# Editing a nanobody against a HicB family protein

The starting design was a 117-residue nanobody set against a predicted nuclease of the RNase H fold, HicB family, from Methylobacteriaceae. All structures and binding effects described here were computed, not measured.

Target: MQGYIAIIQPPDSSGEYAVVFPDVPGCASCGETFASAVEAGREALSLHLGSMRADGEALPVARSYETILADPDWAEERQGATLQLITPRALTGERVRVNITIDKGLLRQADEAAQARGLTRSGLIEDALAATIGA

Starting nanobody: QVQLQESGGGLVQPGGSLRLSCAASGSISDSNVVGWYRQAPGKQREPVAISYFGGRVHYAEPVKGRFTISRDNAQNKVYLQMNSLKPEDTAVYYCWLWNRREARQSWGQGTQVTVSS

The two are predicted to dock like this:
């Protein structure tokens, strides 16, 4: 799966890092820490590219680090920011449907956390599983 | 799926101003990304201004300082204020929305902006 360069901006007055993708306009995420913002960025990228593919659109061309660094359209966003290659999550295979039973209150909290981070329920669950098992 | 309808396009002289409006059929929230793209004849559709969540906005370099995107989530509207218009701004302008929770994008049908003497 092709990776894309992200611009990870330092916290502003909101206290959160922001992630944008110059080659995937409109794809964005945020997080209270650098790591959580990058994790949300991988999920956002995966969802955005998946939506484009489902609509029959060609995926955007991924430009190099050096090209993005020199792109005047993004000069302001790069100030004080970190540039990092992020690869979409769906690199390894098909998604499968699973059925699970979860405490109702916990699930409500999980849905609220997913919404706040711009993730789907499935995306949050996958992130939590990956983190727990060291993947 | 949200439906988007643009209005406010037209013919304007160089140096003039226009305000584009985009009405959404469903709710626009802070978790949605909204924006404006344009397509000039013979060119690919390109982003013009994108309003991300958290108040962050990105403008394409040729329009920076001249165009301002804003949104009114309560009225389900997105605006593009275009000042100091130039002939090279002539294009069909499209409203665009990314619904992050549904992982879906939506496009309007476009409104023509022509900048000519």
């Amino acid at each position: 799966m092709q990776g894309y360069i992200a611009i990870i901006q330092p916290p502003d007055s909101s206290g959160e890092y922001a992630v944008v993708f110059p080659d995937v306009p409109g794809c964005a995420s945020c997080g209270e820490t650098f790591a959580s913002a990058v994790e949300a960025g991988r999920e956002a990228l995966s969802l955005h590219l998946g939506s484009m593919r489902a609509d029959g659109e060609a995926l955007p061309v991924a430009r190099s680090y050096e090209t993005i660094l020199a792109d005047p359209d993004w000069a302001e966003e790069r100030q004080g920011a970190t540039l990092q290659l992020i690869t979409p999550r769906a690199l390894t295979g098909e998604r499968v449907r699973v059925n699970i039973t979860i405490d109702k209150g916990l699930l409500r909290q999980a849905d609220e956390a997913a919404q706040a981070r711009g993730l789907t329920r499935s995306g949050l669950i996958e992130d939590a599983l990956a983190a727990t098992i060291g993947a | 799926q949200v439906q988007l309808q643009e209005s406010g396009g037209g013919l304007v002289q160089p140096g003039g101003s226009l305000r584009l409006s985009c009405a959404a059929s469903g709710s626009i929230s802070d978790s949605n990304v909204v924006g404006w793209y344009r397509q000039a004849p013979g060119k690919q559709r390109e982003p013009v201004a994108i309003s991300y969540f958290g108040g962050r906005v990105h403008y394409a370099e040729p329009v920076k300082g001249r165009f301002t995107i804003s949104r009114d989530n309560a009225q389900n509207k997105v605006y593009l204020q275009m000042n100091s218009l130039k002939p090279e701004d002539t294009a069909v302008y499209y409203c665009w929305l990314w619904n992050r929770r549904e992982a879906r994008q939506s496009w309007g049908q476009g409104t023509q902006v022509t900048v000519s003497s």

Numbering is sequential along each chain, with no antibody scheme applied. The binder's Val33, Ile50, Tyr52 and Trp96 gathered around target Gly26, in a loop. From the second binding loop, CDR2, Phe53 lay against the target strand at Ala28 to Cys30. From CDR3, Trp98 met the target helix carrying Leu47 and His48.

Each mutant was built on the best design so far, called the working design, and compared with it.

## V57L and H58R

In CDR2, Val57 only grazed target Glu77, while His58 hydrogen-bonded to it and touched target Asp73 and Trp74. Following these edits, the target was predicted to be bound better, and both were carried forward.

Leu57 made no lasting contact, but Arg58 kept the histidine's neighbours, adding a salt bridge to target Glu77 and a hydrogen bond to the Asp73 backbone. A long, positive side chain probably suited this acidic patch, though neither edit was tested alone. The binder also shifted, pairing its framework Arg45 with target Asp55 and Glu57.

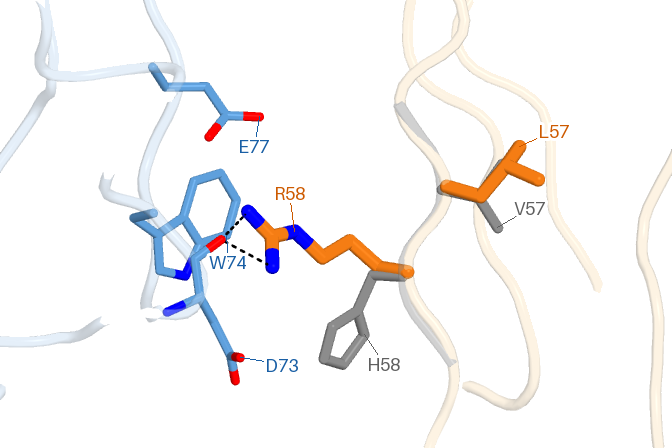
H58R and V57L near target Asp73, Trp74 and Glu77, the old binder overlaid on the new pose, with old side chains gray, new ones orange and target residues blue. Here and below, any dashes link polar atoms that lie close in one sampled model; the text goes by what most predictions agree on, which may be fewer bonds.

## R58L and R100Q

Binder Arg58 paired with target Glu77, and Arg100 in CDR3 lay along target Ala28 to Cys30. Introducing these edits sharply lowered predicted binding.

Binder Gln100 still reached target Ser29 and Cys30, but binder Leu58 touched only target Pro25. Leucine cannot form a salt bridge, which may explain part of the loss.

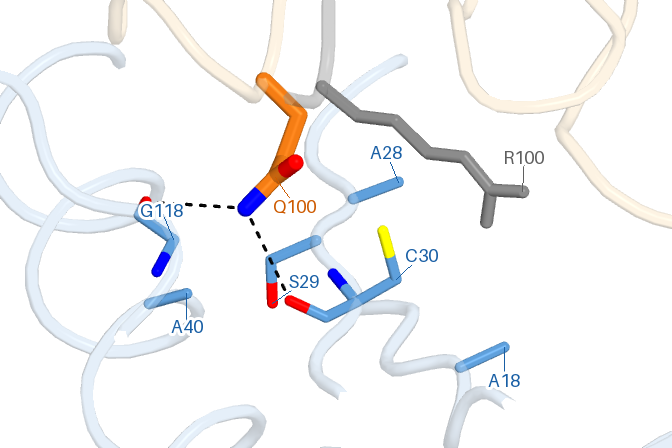
R100Q beside target Ala28, Ser29 and Cys30.

## V33T and W98Y

Val33 in CDR1 touched target Gly26. Binder Trp98 rested against target Ala44, Leu47 and His48 and hydrogen-bonded to the Ala28 backbone. In the model, this mutant seemed to bind far less strongly than the working design.

It could not be placed reliably, so no new contacts explained the result.

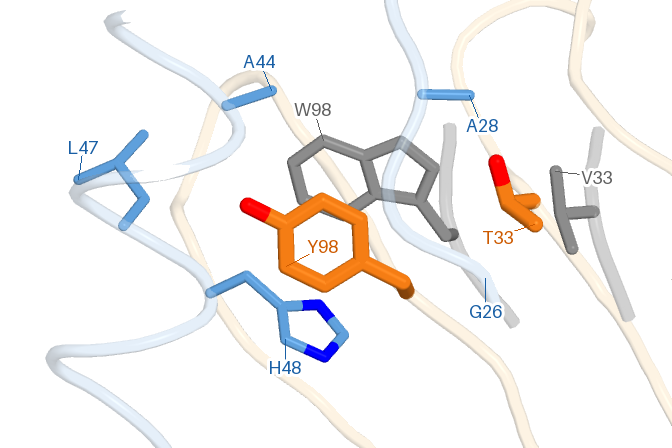
V33T and W98Y with target Gly26, Ala28, Leu47 and His48.

## R56A and W98F

Arg56 in CDR2 formed a salt bridge with target Glu77, while binder Trp98 spanned the target's strand and helix. These substitutions greatly reduced predicted affinity.

Binder Ala56 scarcely reached the glutamate, and binder Phe98 touched only target Ala28. Phenylalanine is smaller than tryptophan and lacks its hydrogen-bonding ring nitrogen, so both edits plausibly contributed.

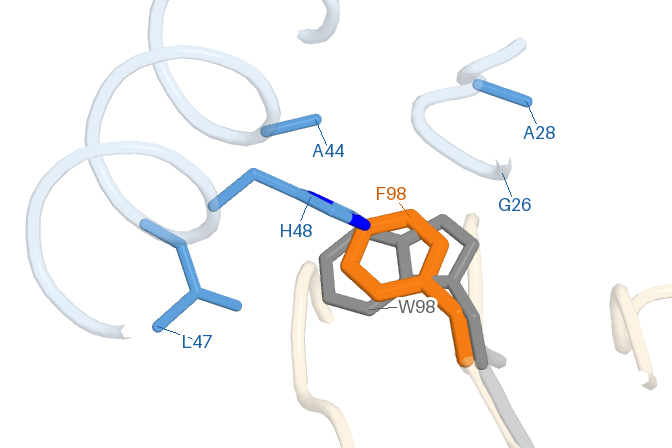
W98F near target Ala28, Ala44, Leu47 and His48.

## V33I and R58N

Binder Val33 sat against target Gly26, and binder Arg58 reached target Asp73, Trp74 and Glu77. The edits yielded a binder expected to grip far less firmly.

Its position was uncertain. Isoleucine may have crowded the loop, or the short, neutral asparagine may have missed the acidic patch.

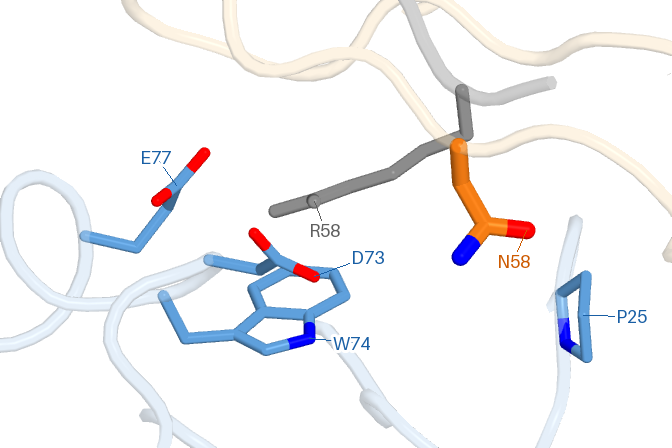
R58N with target Pro25, Asp73, Trp74 and Glu77.

## F53N and R101Y

Binder Phe53 covered target Ala18, Val20 and Ala28, while Arg101 in CDR3 paired with target Glu16 and touched Cys30. The edits had this effect: computed affinity fell steeply.

No dependable arrangement emerged. Polar asparagine would probably cover that hydrophobic surface poorly, and tyrosine could not keep the salt bridge.

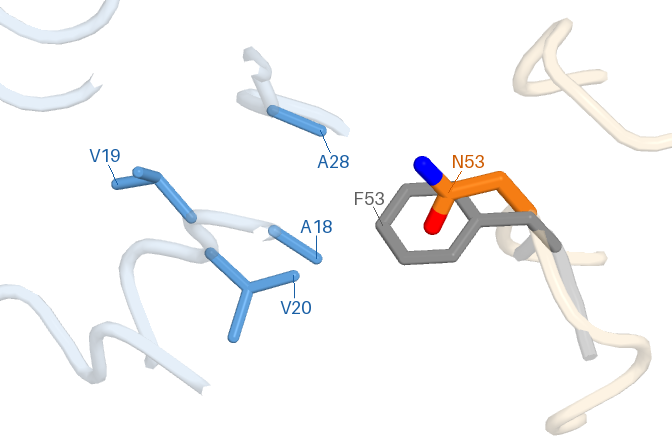
F53N overlaid on the earlier pose, by target Ala18, Val20 and Ala28.

## R56Y and W98V

Binder Arg56 paired with target Glu77, and binder Trp98 leaned on the helix around target Leu47. Following these edits, the target was predicted to be bound much worse.

The complex was not modelled with confidence. Lost charge and valine's much smaller surface were both possible causes.

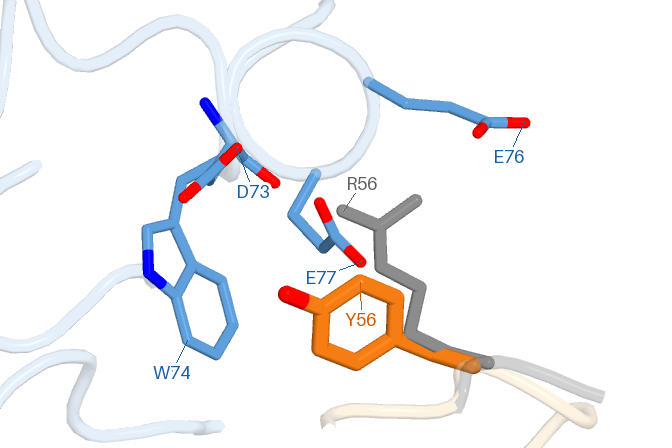
R56Y overlaid on the earlier pose, near target Asp73, Trp74 and Glu77.

## R58W and W98F

Binder Arg58 engaged the target's acidic patch, and binder Trp98 its helix and Ala28 backbone. Introducing both edits lowered modelled binding by a wide margin.

Binder Trp58 touched only target Pro25, and binder Phe98 only target Ala44. The nanobody shifted, and its Arg45 lost target Asp55. An aromatic ring apparently did not suffice to preserve either set of contacts.

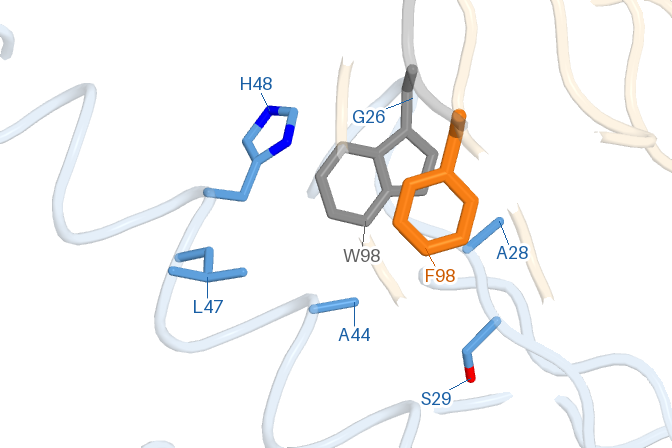
W98F among target Ala28, Ala44, Leu47 and His48.

## R58H and R100Y

Binder Arg58, paired with target Glu77, reverted to histidine, while binder Arg100, along target Ala28 to Cys30, became tyrosine. The prediction suggested that this mutant bound less strongly than the working design.

Binder His58 hydrogen-bonded to the glutamate again, and binder Tyr100 moved to target Ala44 and Leu47. The pose shifted and binder Arg45 lost both salt bridges, perhaps undoing the earlier gain.

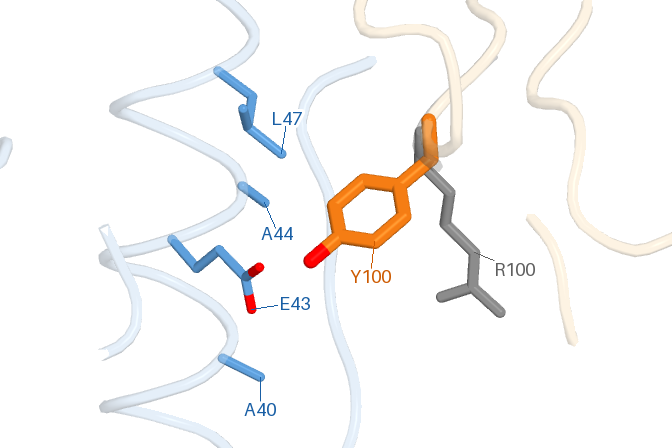
R100Y near target Glu43, Ala44 and Leu47, the old binder overlaid on the new pose.

## Y52N and R58Y

Tyr52 in CDR2 touched target Val20 and hydrogen-bonded to the Gly26 backbone, while binder Arg58 held target Glu77. These substitutions severely reduced predicted affinity.

With no trustworthy placement, the cause stayed open, although the edits removed both a central ring and a positive charge.

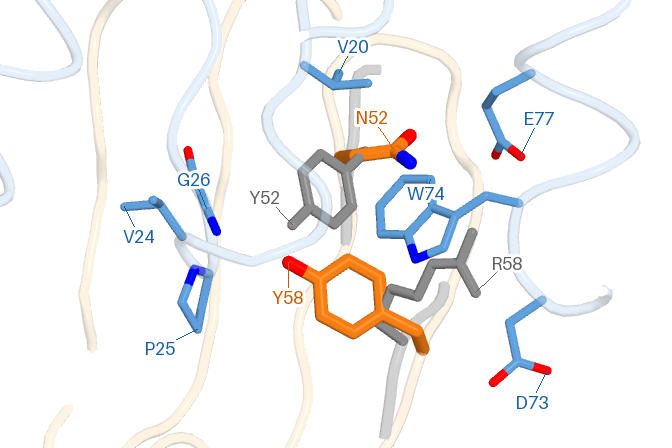
Y52N and R58Y overlaid on the earlier pose, with target Val20, Gly26, Trp74 and Glu77.

## I50V and F53Y

In CDR2, Ile50 touched target Pro25 and Gly26, and Phe53 covered target Ala18, Val20 and Ala28. The edits yielded a binder with a far looser predicted grip.

It found no clear position. Removing one methyl group and adding one hydroxyl are small changes, which suggested a close hydrophobic fit at one or both sites.

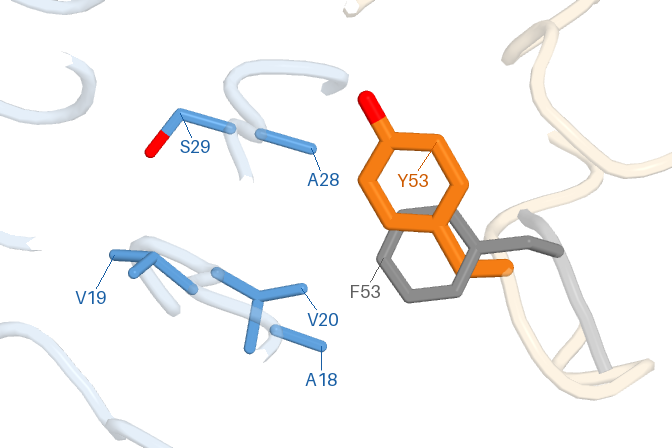
F53Y overlaid on the earlier pose, beside target Ala18, Val20 and Ala28.

## R58M and W96T

Binder Arg58 met the acidic patch, and Trp96 in CDR3 touched target Gly26 and His48. Here is what the edits did: they greatly lowered computed affinity.

The binding geometry was unresolved. Methionine lacks arginine's charge and threonine lacks tryptophan's broad face, and either might have mattered.

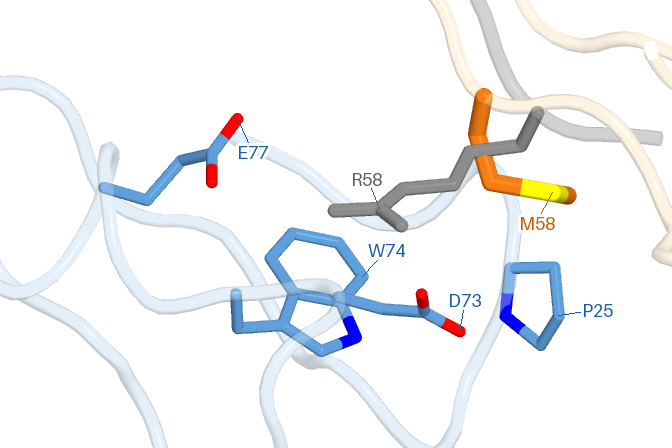
R58M near target Asp73, Trp74 and Glu77.

## R56K and Q105A

Binder Arg56 formed a salt bridge with target Glu77, and Gln105 in CDR3 hydrogen-bonded to target Ser51. Following these edits, the target was predicted to be bound better, and both joined the working design.

Binder Lys56 kept the salt bridge, touched target Trp74 and hydrogen-bonded to the Asp73 backbone, a bond that binder Arg58 gave up. Binder Ala105 had no stable partner. Elsewhere, the binder's Tyr52 reached target Trp74, and its Gln44 and Arg100 hydrogen-bonded to the backbones of target Gly56 and Ser29, respectively. Lysine may have fitted better while preserving the charge, but the edits' effects could not be separated.

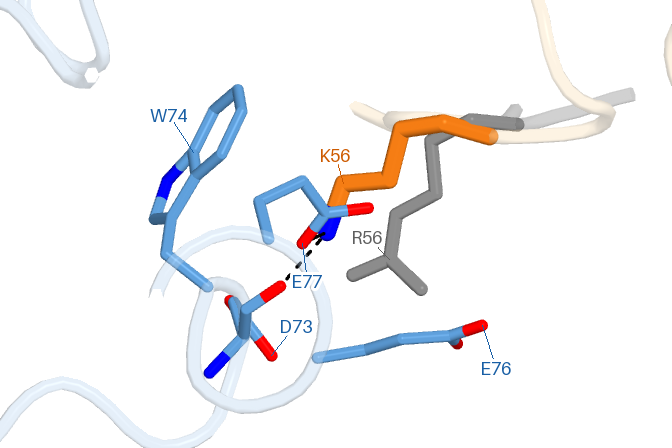
R56K beside target Asp73, Trp74 and Glu77.

## Y52F and R100Q

Binder Tyr52 and Arg100 hydrogen-bonded to the backbones of target Gly26 and Ser29, respectively. Introducing these edits lowered predicted binding substantially.

Both bonds disappeared and the pose shifted. Binder Phe52 traded target Trp74 for Ala28, while binder Gln100 retained only target Ser29 and Cys30. The lost bonds may have helped align the nanobody.

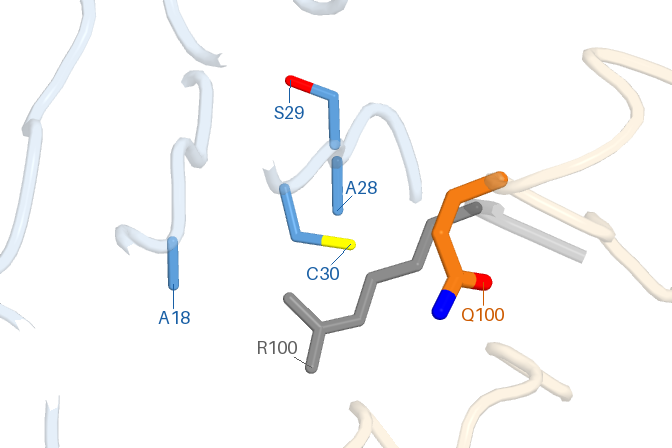
R100Q with target Ala18, Ala28, Ser29 and Cys30.

## F53Y and K56S

Binder Phe53 covered the patch around target Val20, and binder Lys56 engaged target Asp73, Trp74 and Glu77. As modelled, this mutant appeared to bind much less strongly.

Its placement was unreliable. A hydroxyl on a nonpolar surface, the missing charge, or both could have been responsible.

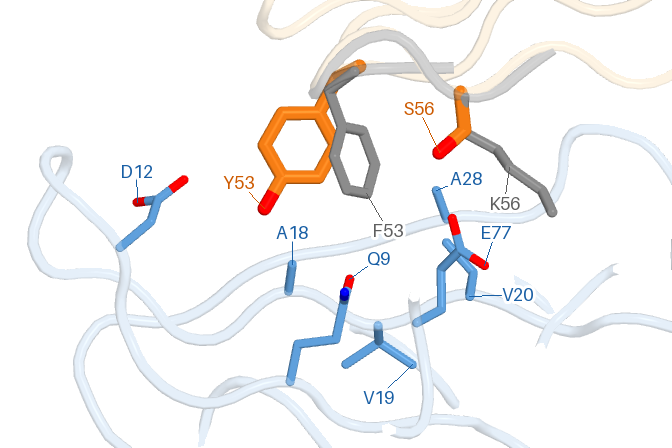
F53Y and K56S overlaid on the earlier pose, with target Ala18, Val20, Ala28 and Glu77.

## F53K and R101Q

Binder Phe53 lay over target Ala18, Val20 and Ala28, and binder Arg101 paired with target Glu16. These substitutions strongly reduced expected affinity.

No convincing pose was found. Burying lysine's charge would probably be costly, and neutral glutamine could not replace the salt bridge.

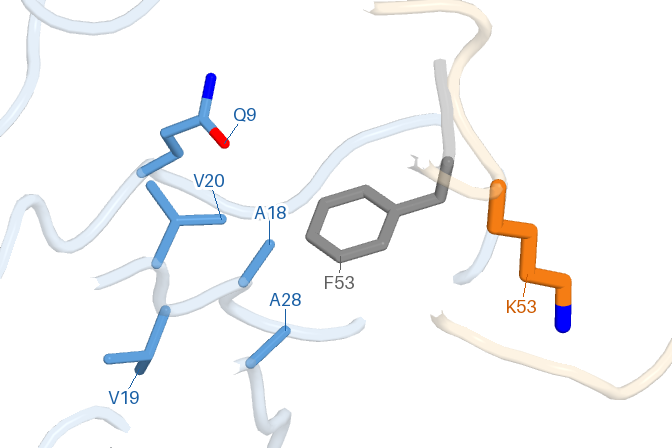
F53K overlaid on the earlier pose, near target Ala18, Val20 and Ala28.

## The final design and what the target wants

The best design overall carried R56K, V57L, H58R and Q105A, and was predicted to bind far better than the start, with a confidently modelled interface.

Final nanobody: QVQLQESGGGLVQPGGSLRLSCAASGSISDSNVVGWYRQAPGKQREPVAISYFGGKLRYAEPVKGRFTISRDNAQNKVYLQMNSLKPEDTAVYYCWLWNRREARASWGQGTQVTVSS

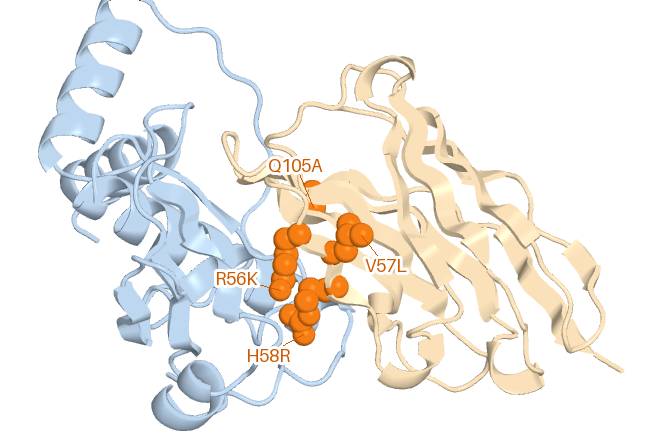
The final complex, with the target pale blue, the binder pale orange and side chains that differ from the start as orange spheres.

Because edits came in pairs, preferences at single positions remain inferences. The predictions favor a close-fitting core of binder Val33, Ile50, Tyr52 and Trp96 around target Gly26, with the tyrosine's hydroxyl available to bond to the backbone. They also favor nonpolar Phe53 over the target's strands, and Trp98, large enough to span target Ala28 and the helix.

Around that core, they favor positive binder side chains: Lys56 and Arg58 by the target's Asp73, Trp74 and Glu77, Arg45 against target Asp55 and Glu57, Arg101 against target Glu16, and Arg100 along the target strand. In the final model, Lys56 supplied the salt bridge to target Glu77, while Arg58 rested on target Trp74.

The changes to avoid, by these predictions, are shrinking the binder's tryptophans, making its position 53 polar, and removing positive charges or hydrogen bonds to the target's backbone without replacing them.